The site addressed here, on a DUF2493 domain-containing protein from Candidatus Cloacimonadota, poses a mixed chemical problem. Aromatic and aliphatic side chains lie beside a cluster of basic residues, while loops expose backbone groups that can accept or donate hydrogen bonds. A helical minibinder of 67 residues has to accommodate all three. The structures and binding outcomes described here are computed, and no affinity measurement stands behind them.

Target sequence: MKLAVIGNKDFFGYKLFCKTISRHQNITTIISGGAPGTDAMAKRYAAENEIDFLEFPPQYDKFGPEAKHYRDRQIVDNCDMVLAFWDGNCEGTSYTIDYARKIKKKVIIKKIICQDVHI

Starting binder sequence: SIDLEKLKKEAFKAIDNAQFLAHEILDSMKDDSGTSEKEIEAFESVAKSIIRFLYSILKIILILESQ

The predicted pose of the binder on its target:
């Protein structure tokens, strides 16, 4: 299973992250957007557990202002399922969830608590 | 002198631990038929306040580090 991991950039709960993601069986690839917070923890988890990791950073030089949205669609298009660590307010995460639901990808949301710390 | 790097690491650890414990307790409360929805909501409200407080501590440390 190719698992897309998305979520808040100010989420730093690695213990909760690990417990949540470990409930999913047969992960062959973790797919992420290369942002801080949730995405960084997905990269760390993949490395620590020897899981293949696929990253879609925004390509501003190729796609201009739409680079983040294009990257979000790339993440969803290439996965079997989306796992989102979301406080319910992050717009970037909301966009990706909405797109995933629009194209009928399975989305599991793990509710988390965070605040913007401008890291 | 203040060791801001150590304080920052402790703040990240506190946030991580608090988020994990809150979720473990909530999961246990939701699985317990003797726990009311009102009790779950009350605990969730307290957990949110505590975690947001810890984030505020991290933000202060980051401000001090920037000086």

Each variant is built on and compared with the working design, initially the starting binder. Residues belong to the binder unless assigned to the target.

## Variant 1

The D16E/L62I variant's affinity for the target is estimated to be far lower than that of the starting binder. On helix 1, D16 hydrogen-bonds to the backbone of target Y14 and K15, whereas the longer glutamate keeps only the Y14 bond. On helix 2, I62 still meets target I119 but loses target V117. Either loss may contribute, and new contacts from K59 apparently do not compensate.

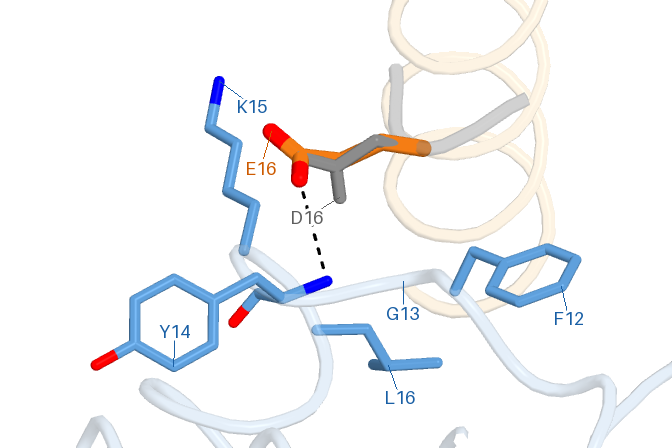
D16E beside target F12, G13, Y14, K15 and L16, with the old side chain gray, the new one orange and target residues blue. The close-ups each come from a single predicted structure, whose polar contacts are dashed; the text counts only contacts that most of the models share.

## Variant 2

With E24D/R52Q, predicted affinity is diminished relative to the working design. D24 preserves the salt bridge to target K19, and Q52 preserves the backbone hydrogen bond to target Q115, but neither shorter side chain packs against its partner as before. L58 also loses target F12. Retaining the polar links seems insufficient when the surrounding packing thins.

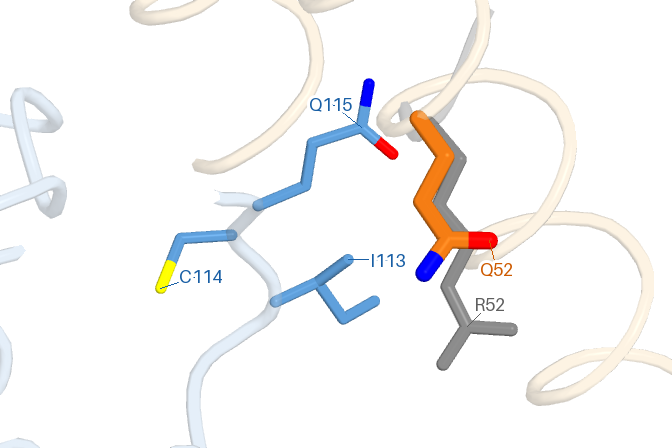
R52Q with target I113, C114 and Q115.

## Variant 3

The modelled grip of F20L/Y55F on the target loosens greatly. No reliable pose emerges, so only the original contacts offer guidance. F20 lies against target K15 and K19, whose aliphatic stems suit a broad ring. Y55 touches five target loop residues and hydrogen-bonds to the backbone of target D10, a bond for which phenylalanine lacks the hydroxyl. Either substitution could account for the loss.

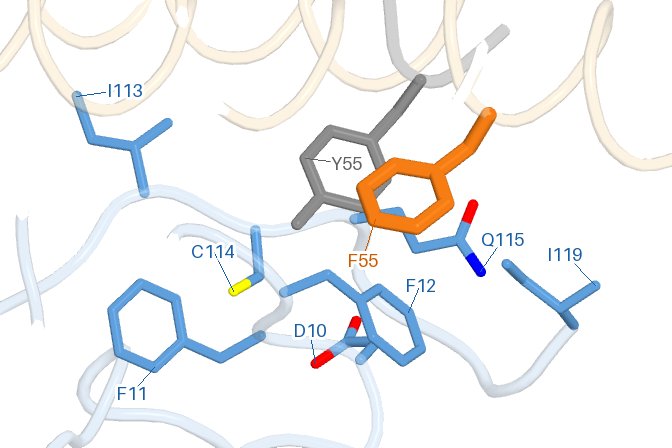
Y55F among target D10, F11, F12, I113, C114, Q115 and I119.

## Variant 4

Applied to this binder, D16K/E24K is predicted to be strongly detrimental to binding. The variant cannot be placed on the target with confidence. Lysine cannot accept the backbone hydrogen bonds that hold D16, and at position 24 it sets a positive charge where glutamate pairs with target K19. Repulsion from this basic helix is a likely contributor.

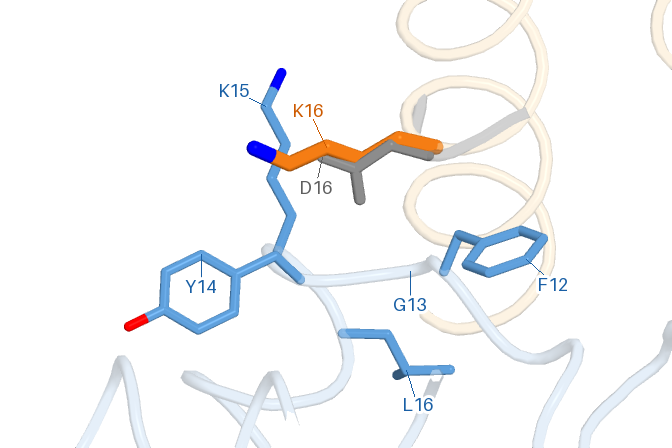
D16K, with the variant laid onto the earlier design's pose, beside target F12, G13, Y14, K15 and L16.

## Variant 5

The affinity of K48G/L58F is estimated to fall far below that of the working design. Glycine removes a positive charge near target K111, but it only grazes target I113 and tends to destabilize helices. L58 rests against target F12 and V117, whereas F58 makes no persistent contact, perhaps because the ring does not fit there.

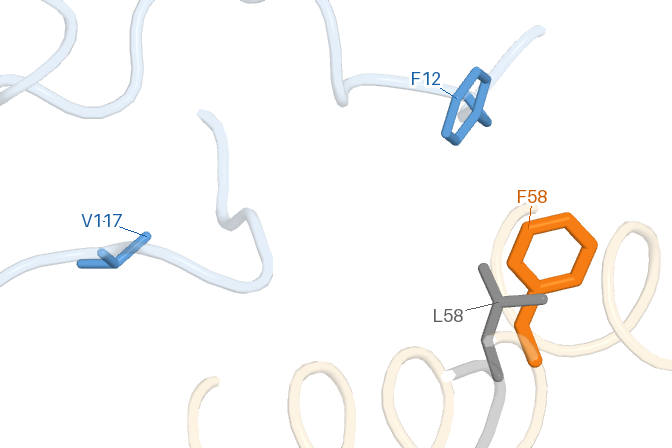
L58F with target F12 and V117.

## Variant 6

For F12Y/Q19M, predicted affinity improves over the working design. Y12 packs against target F12, as the binder's phenylalanine did. M19 keeps target F11 and trades the contacts of glutamine with target I113, including a backbone hydrogen bond, for packing against target C114. K59 gains contact with target V117 and a bond to the target D116 backbone. Methionine may suit these nonpolar neighbors, although its effect is not isolated. Both substitutions enter the working design.

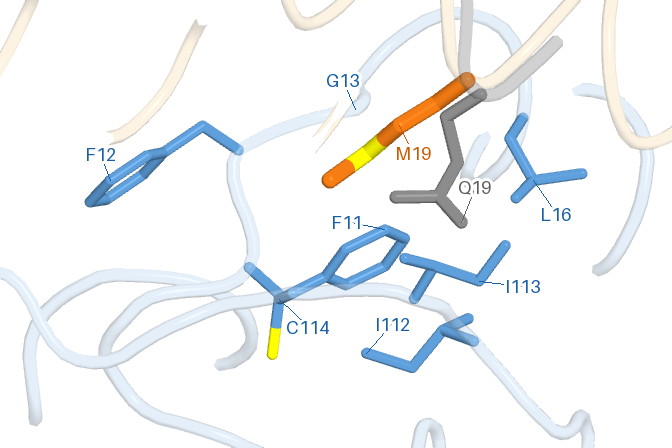
Q19M among target F11, F12, G13, L16, I112, I113 and C114.

## Variant 7

The computed grip of D16E/E24R loosens sharply. The binder adopts a different pose, in which E16 lies against target F12 and A40, without the backbone hydrogen bonds of D16. R24 sits near the like charge of target R44. Exchanging the acidic partner of target K19 for a base plausibly helps to dislodge helix 1.

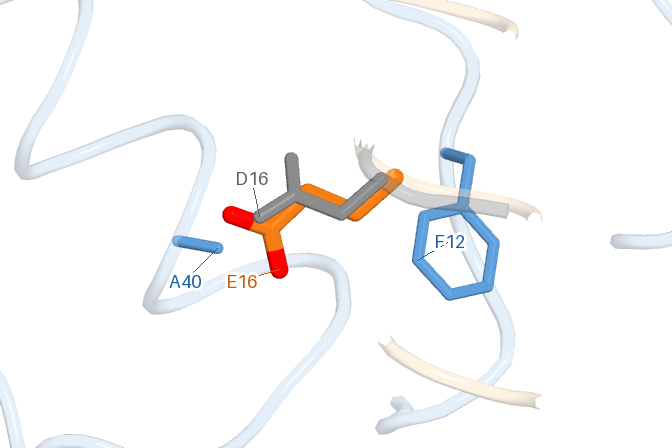
D16E, with the old binder laid onto the new pose, beside target F12 and A40.

## Variant 8

M19D/K59P is expected to be highly detrimental to binding. No dependable pose is obtained. Aspartate brings a charge to where M19 packs against target F11 and C114. Proline removes the side chain that reaches target D116 and V117, and it may also distort helix 2.

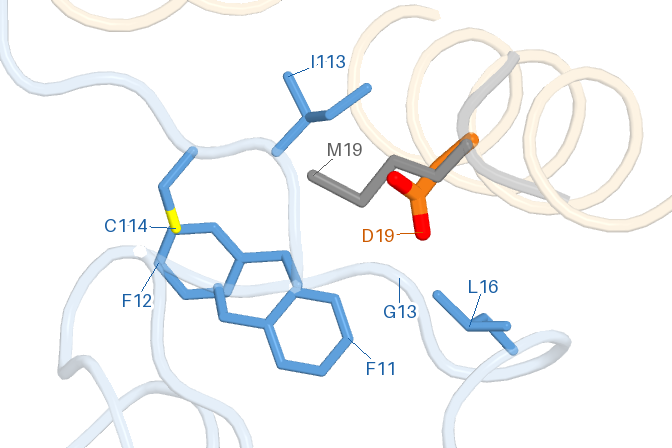
M19D among target F11, F12, G13, L16, I113 and C114.

## Variant 9

The M19H/H23D variant's affinity is estimated to exceed that of the working design. H19 keeps target F11 and meets target G13 in place of C114. D23 gives up the hydrogen bond from histidine to the target K111 backbone, but stays against target L16 and forms salt bridges with target K19 and K110.

Nearby, D27 now pairs with target K19, and I15 and Y55 gain interactions with target F12, while E24, K59 and L62 each lose one. Better charge matching is a plausible source of the net gain. Both substitutions are carried forward.

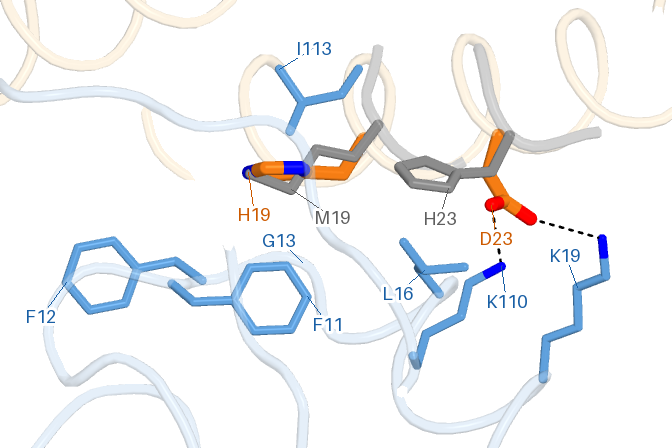
M19H and H23D with target F11, F12, G13, L16, K19, K110 and I113.

## Variant 10

With D16E/D27E, predicted affinity stays about level with the working design. E16 loses both backbone hydrogen bonds but finds a salt bridge with target R44. E27 reaches target R23 and K110 in addition to K19. The new ion pairs may offset the lost bonds, which would explain why glutamate at 16 is tolerated in this pairing. Neither substitution is kept.

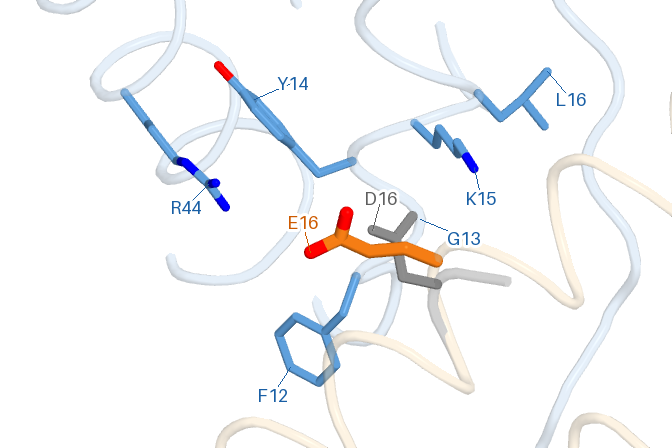
D16E with target F12, G13, Y14, K15, L16 and R44.

## Variant 11

The modelled grip of I25T/K48E on the target tightens. Position 25 has no lasting target contact with either side chain. E48 packs against target I113 as lysine did, and R52 gains a hydrogen bond to the target C114 backbone. In the starting binder K48 lies near target K111, so the charge reversal may ease repulsion, although no new salt bridge appears and an indirect effect of T25 remains possible. Both substitutions join the working design.

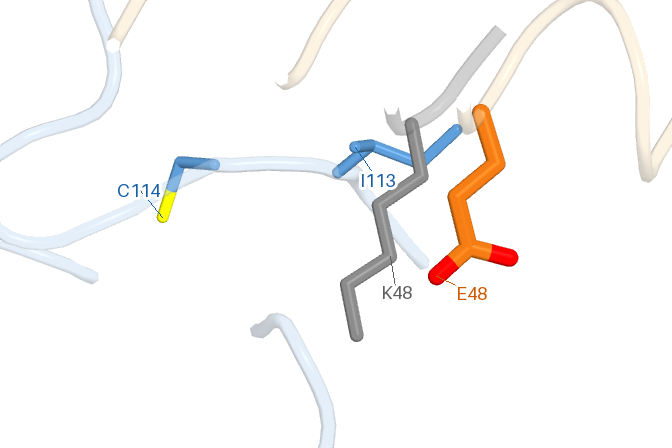
K48E beside target I113 and C114.

## Variant 12

Applied to the working design, D16Y/S66M is predicted to be very harmful to binding. Y16 lies against target F12 and G13 and forms neither backbone hydrogen bond of D16. Y12 and I15 lose target F12, and N17 loses its bond to target K15, suggesting that the bulky ring shifts this part of helix 1. M66 packs against target I119, which serine only brushes, but this and a few other new contacts appear not to compensate.

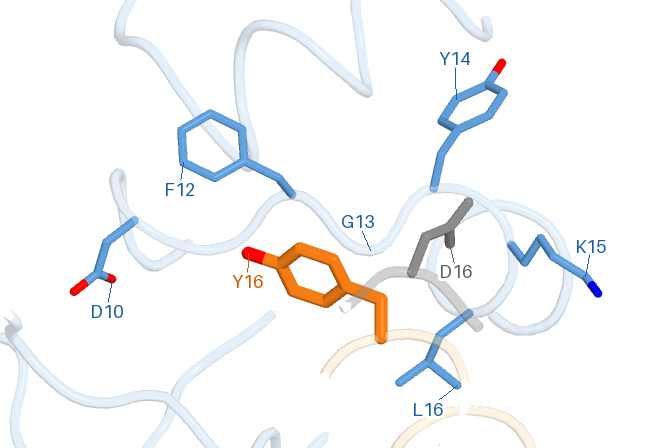
D16Y with target D10, F12, G13, Y14, K15 and L16.

## Variant 13

The affinity of D27E/K59T is estimated to be lower than that of the working design. E27 keeps the salt bridges that D27 now makes with target K19 and R23. T59 touches target I119 instead of V117, and R52 and S56 lose their hydrogen bonds to target C114 and Q115. Because the losses fall on helix 2, K59T is the likelier cause.

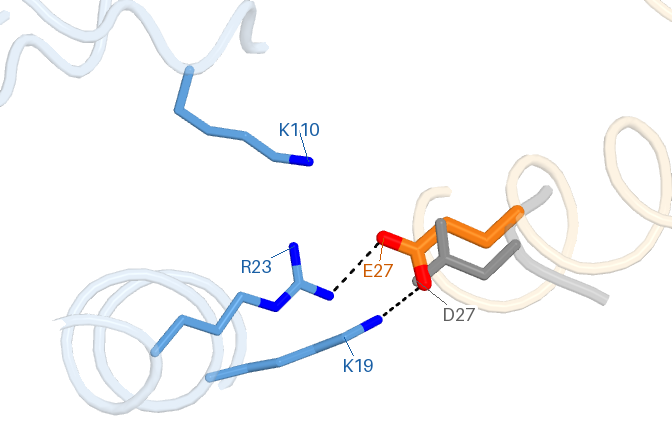
D27E with target K19, R23 and K110.

## Variant 14

For D16P/L62N, predicted affinity is greatly diminished. Proline has no carboxylate to bind the target backbone, only skims target F12 through K15, and may bend helix 1. The polar N62 gives up the contact of leucine with target V117, which Y55 also loses. Despite new contacts from K59 and I60, both helices appear less well seated.

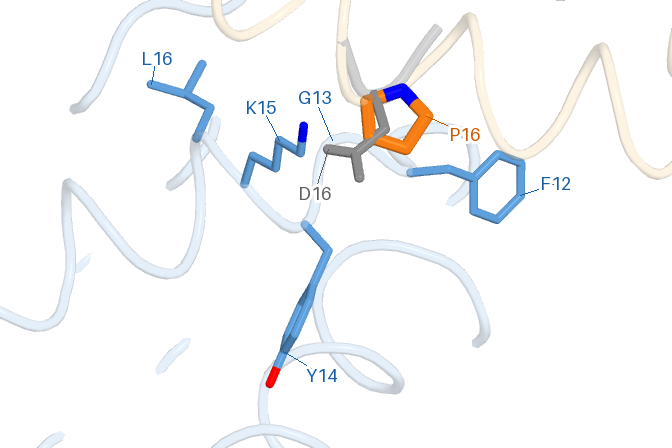
D16P with target F12, G13, Y14, K15 and L16.

## Variant 15

The computed grip of D16E/E48L loosens markedly. E16 touches target Y14 and K15 without bonding to their backbone, and this time finds no salt bridge in exchange. L48 still packs against target I113, but the negative charge is gone, as is the bond from R52 to target C114. Both substitutions may contribute.

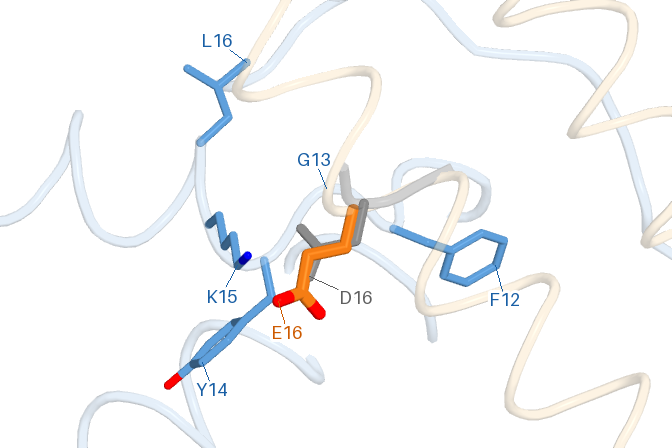
D16E beside target F12, G13, Y14, K15 and L16.

## Variant 16

H19N/D23H is predicted to be strongly unfavorable for binding. H19 packs against target F11, G13 and L16, whereas the smaller asparagine makes only glancing contacts. H23 touches target L16 and K110 but lacks both salt bridges of D23, and D27 loses its pairing with target K19. The result fits a role for the acid at 23, although reduced packing at 19 may matter as much.

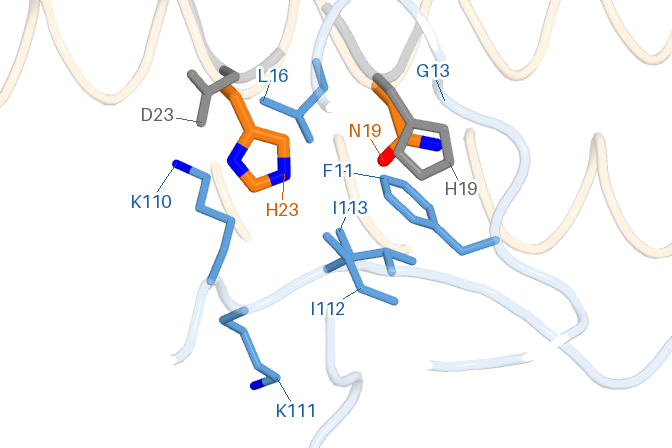
H19N and D23H with target F11, G13, L16, K110, K111, I112 and I113.

## What the predictions favor

The best design overall is variant 11, which differs from the starting binder by F12Y/Q19H/H23D/I25T/K48E. Its predicted binding is far stronger than at the start, and its interface is modelled with confidence.

Final binder sequence: SIDLEKLKKEAYKAIDNAHFLADETLDSMKDDSGTSEKEIEAFESVAESIIRFLYSILKIILILESQ

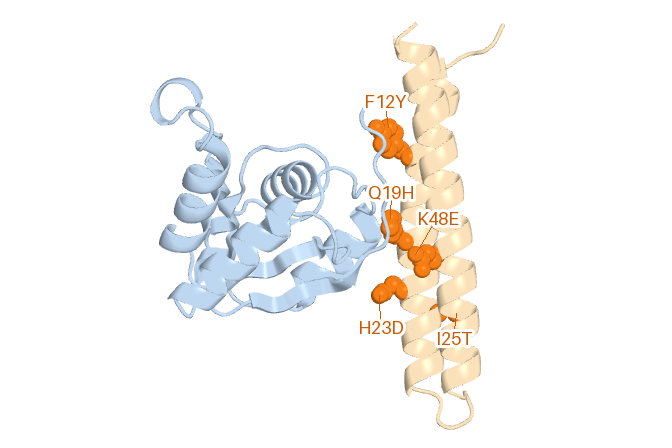
The whole final complex, with the target pale blue, the binder pale orange and side chains that differ from the start as orange spheres.

Because every variant carries two substitutions, preferences at single positions are inferences. On helix 1, the predictions favor aspartate at 16, whose short carboxylate binds the backbone of target Y14 and K15. Acids at 23, 24 and 27 complement target K19, R23 and K110. Aromatic rings at 12 and 20 cover target F12 and the stems of target K15 and K19, while histidine or methionine at 19 packs against target F11.

On helix 2, they favor glutamate at 48 and isoleucine at 51 against target I113, and arginine at 52 beside target C114 and Q115. Tyrosine at 55 links the two target loops through packing and hydrogen bonds. Leucines at 58 and 62, with lysine at 59, cover target V117.

The modelled results argue against basic residues at 16 or 24, a bulky ring at 16 or 58, small polar side chains at 19 or 62, and proline or glycine at helical contact positions. Even glutamate at 16 is best avoided, since no variant containing it improves predicted binding.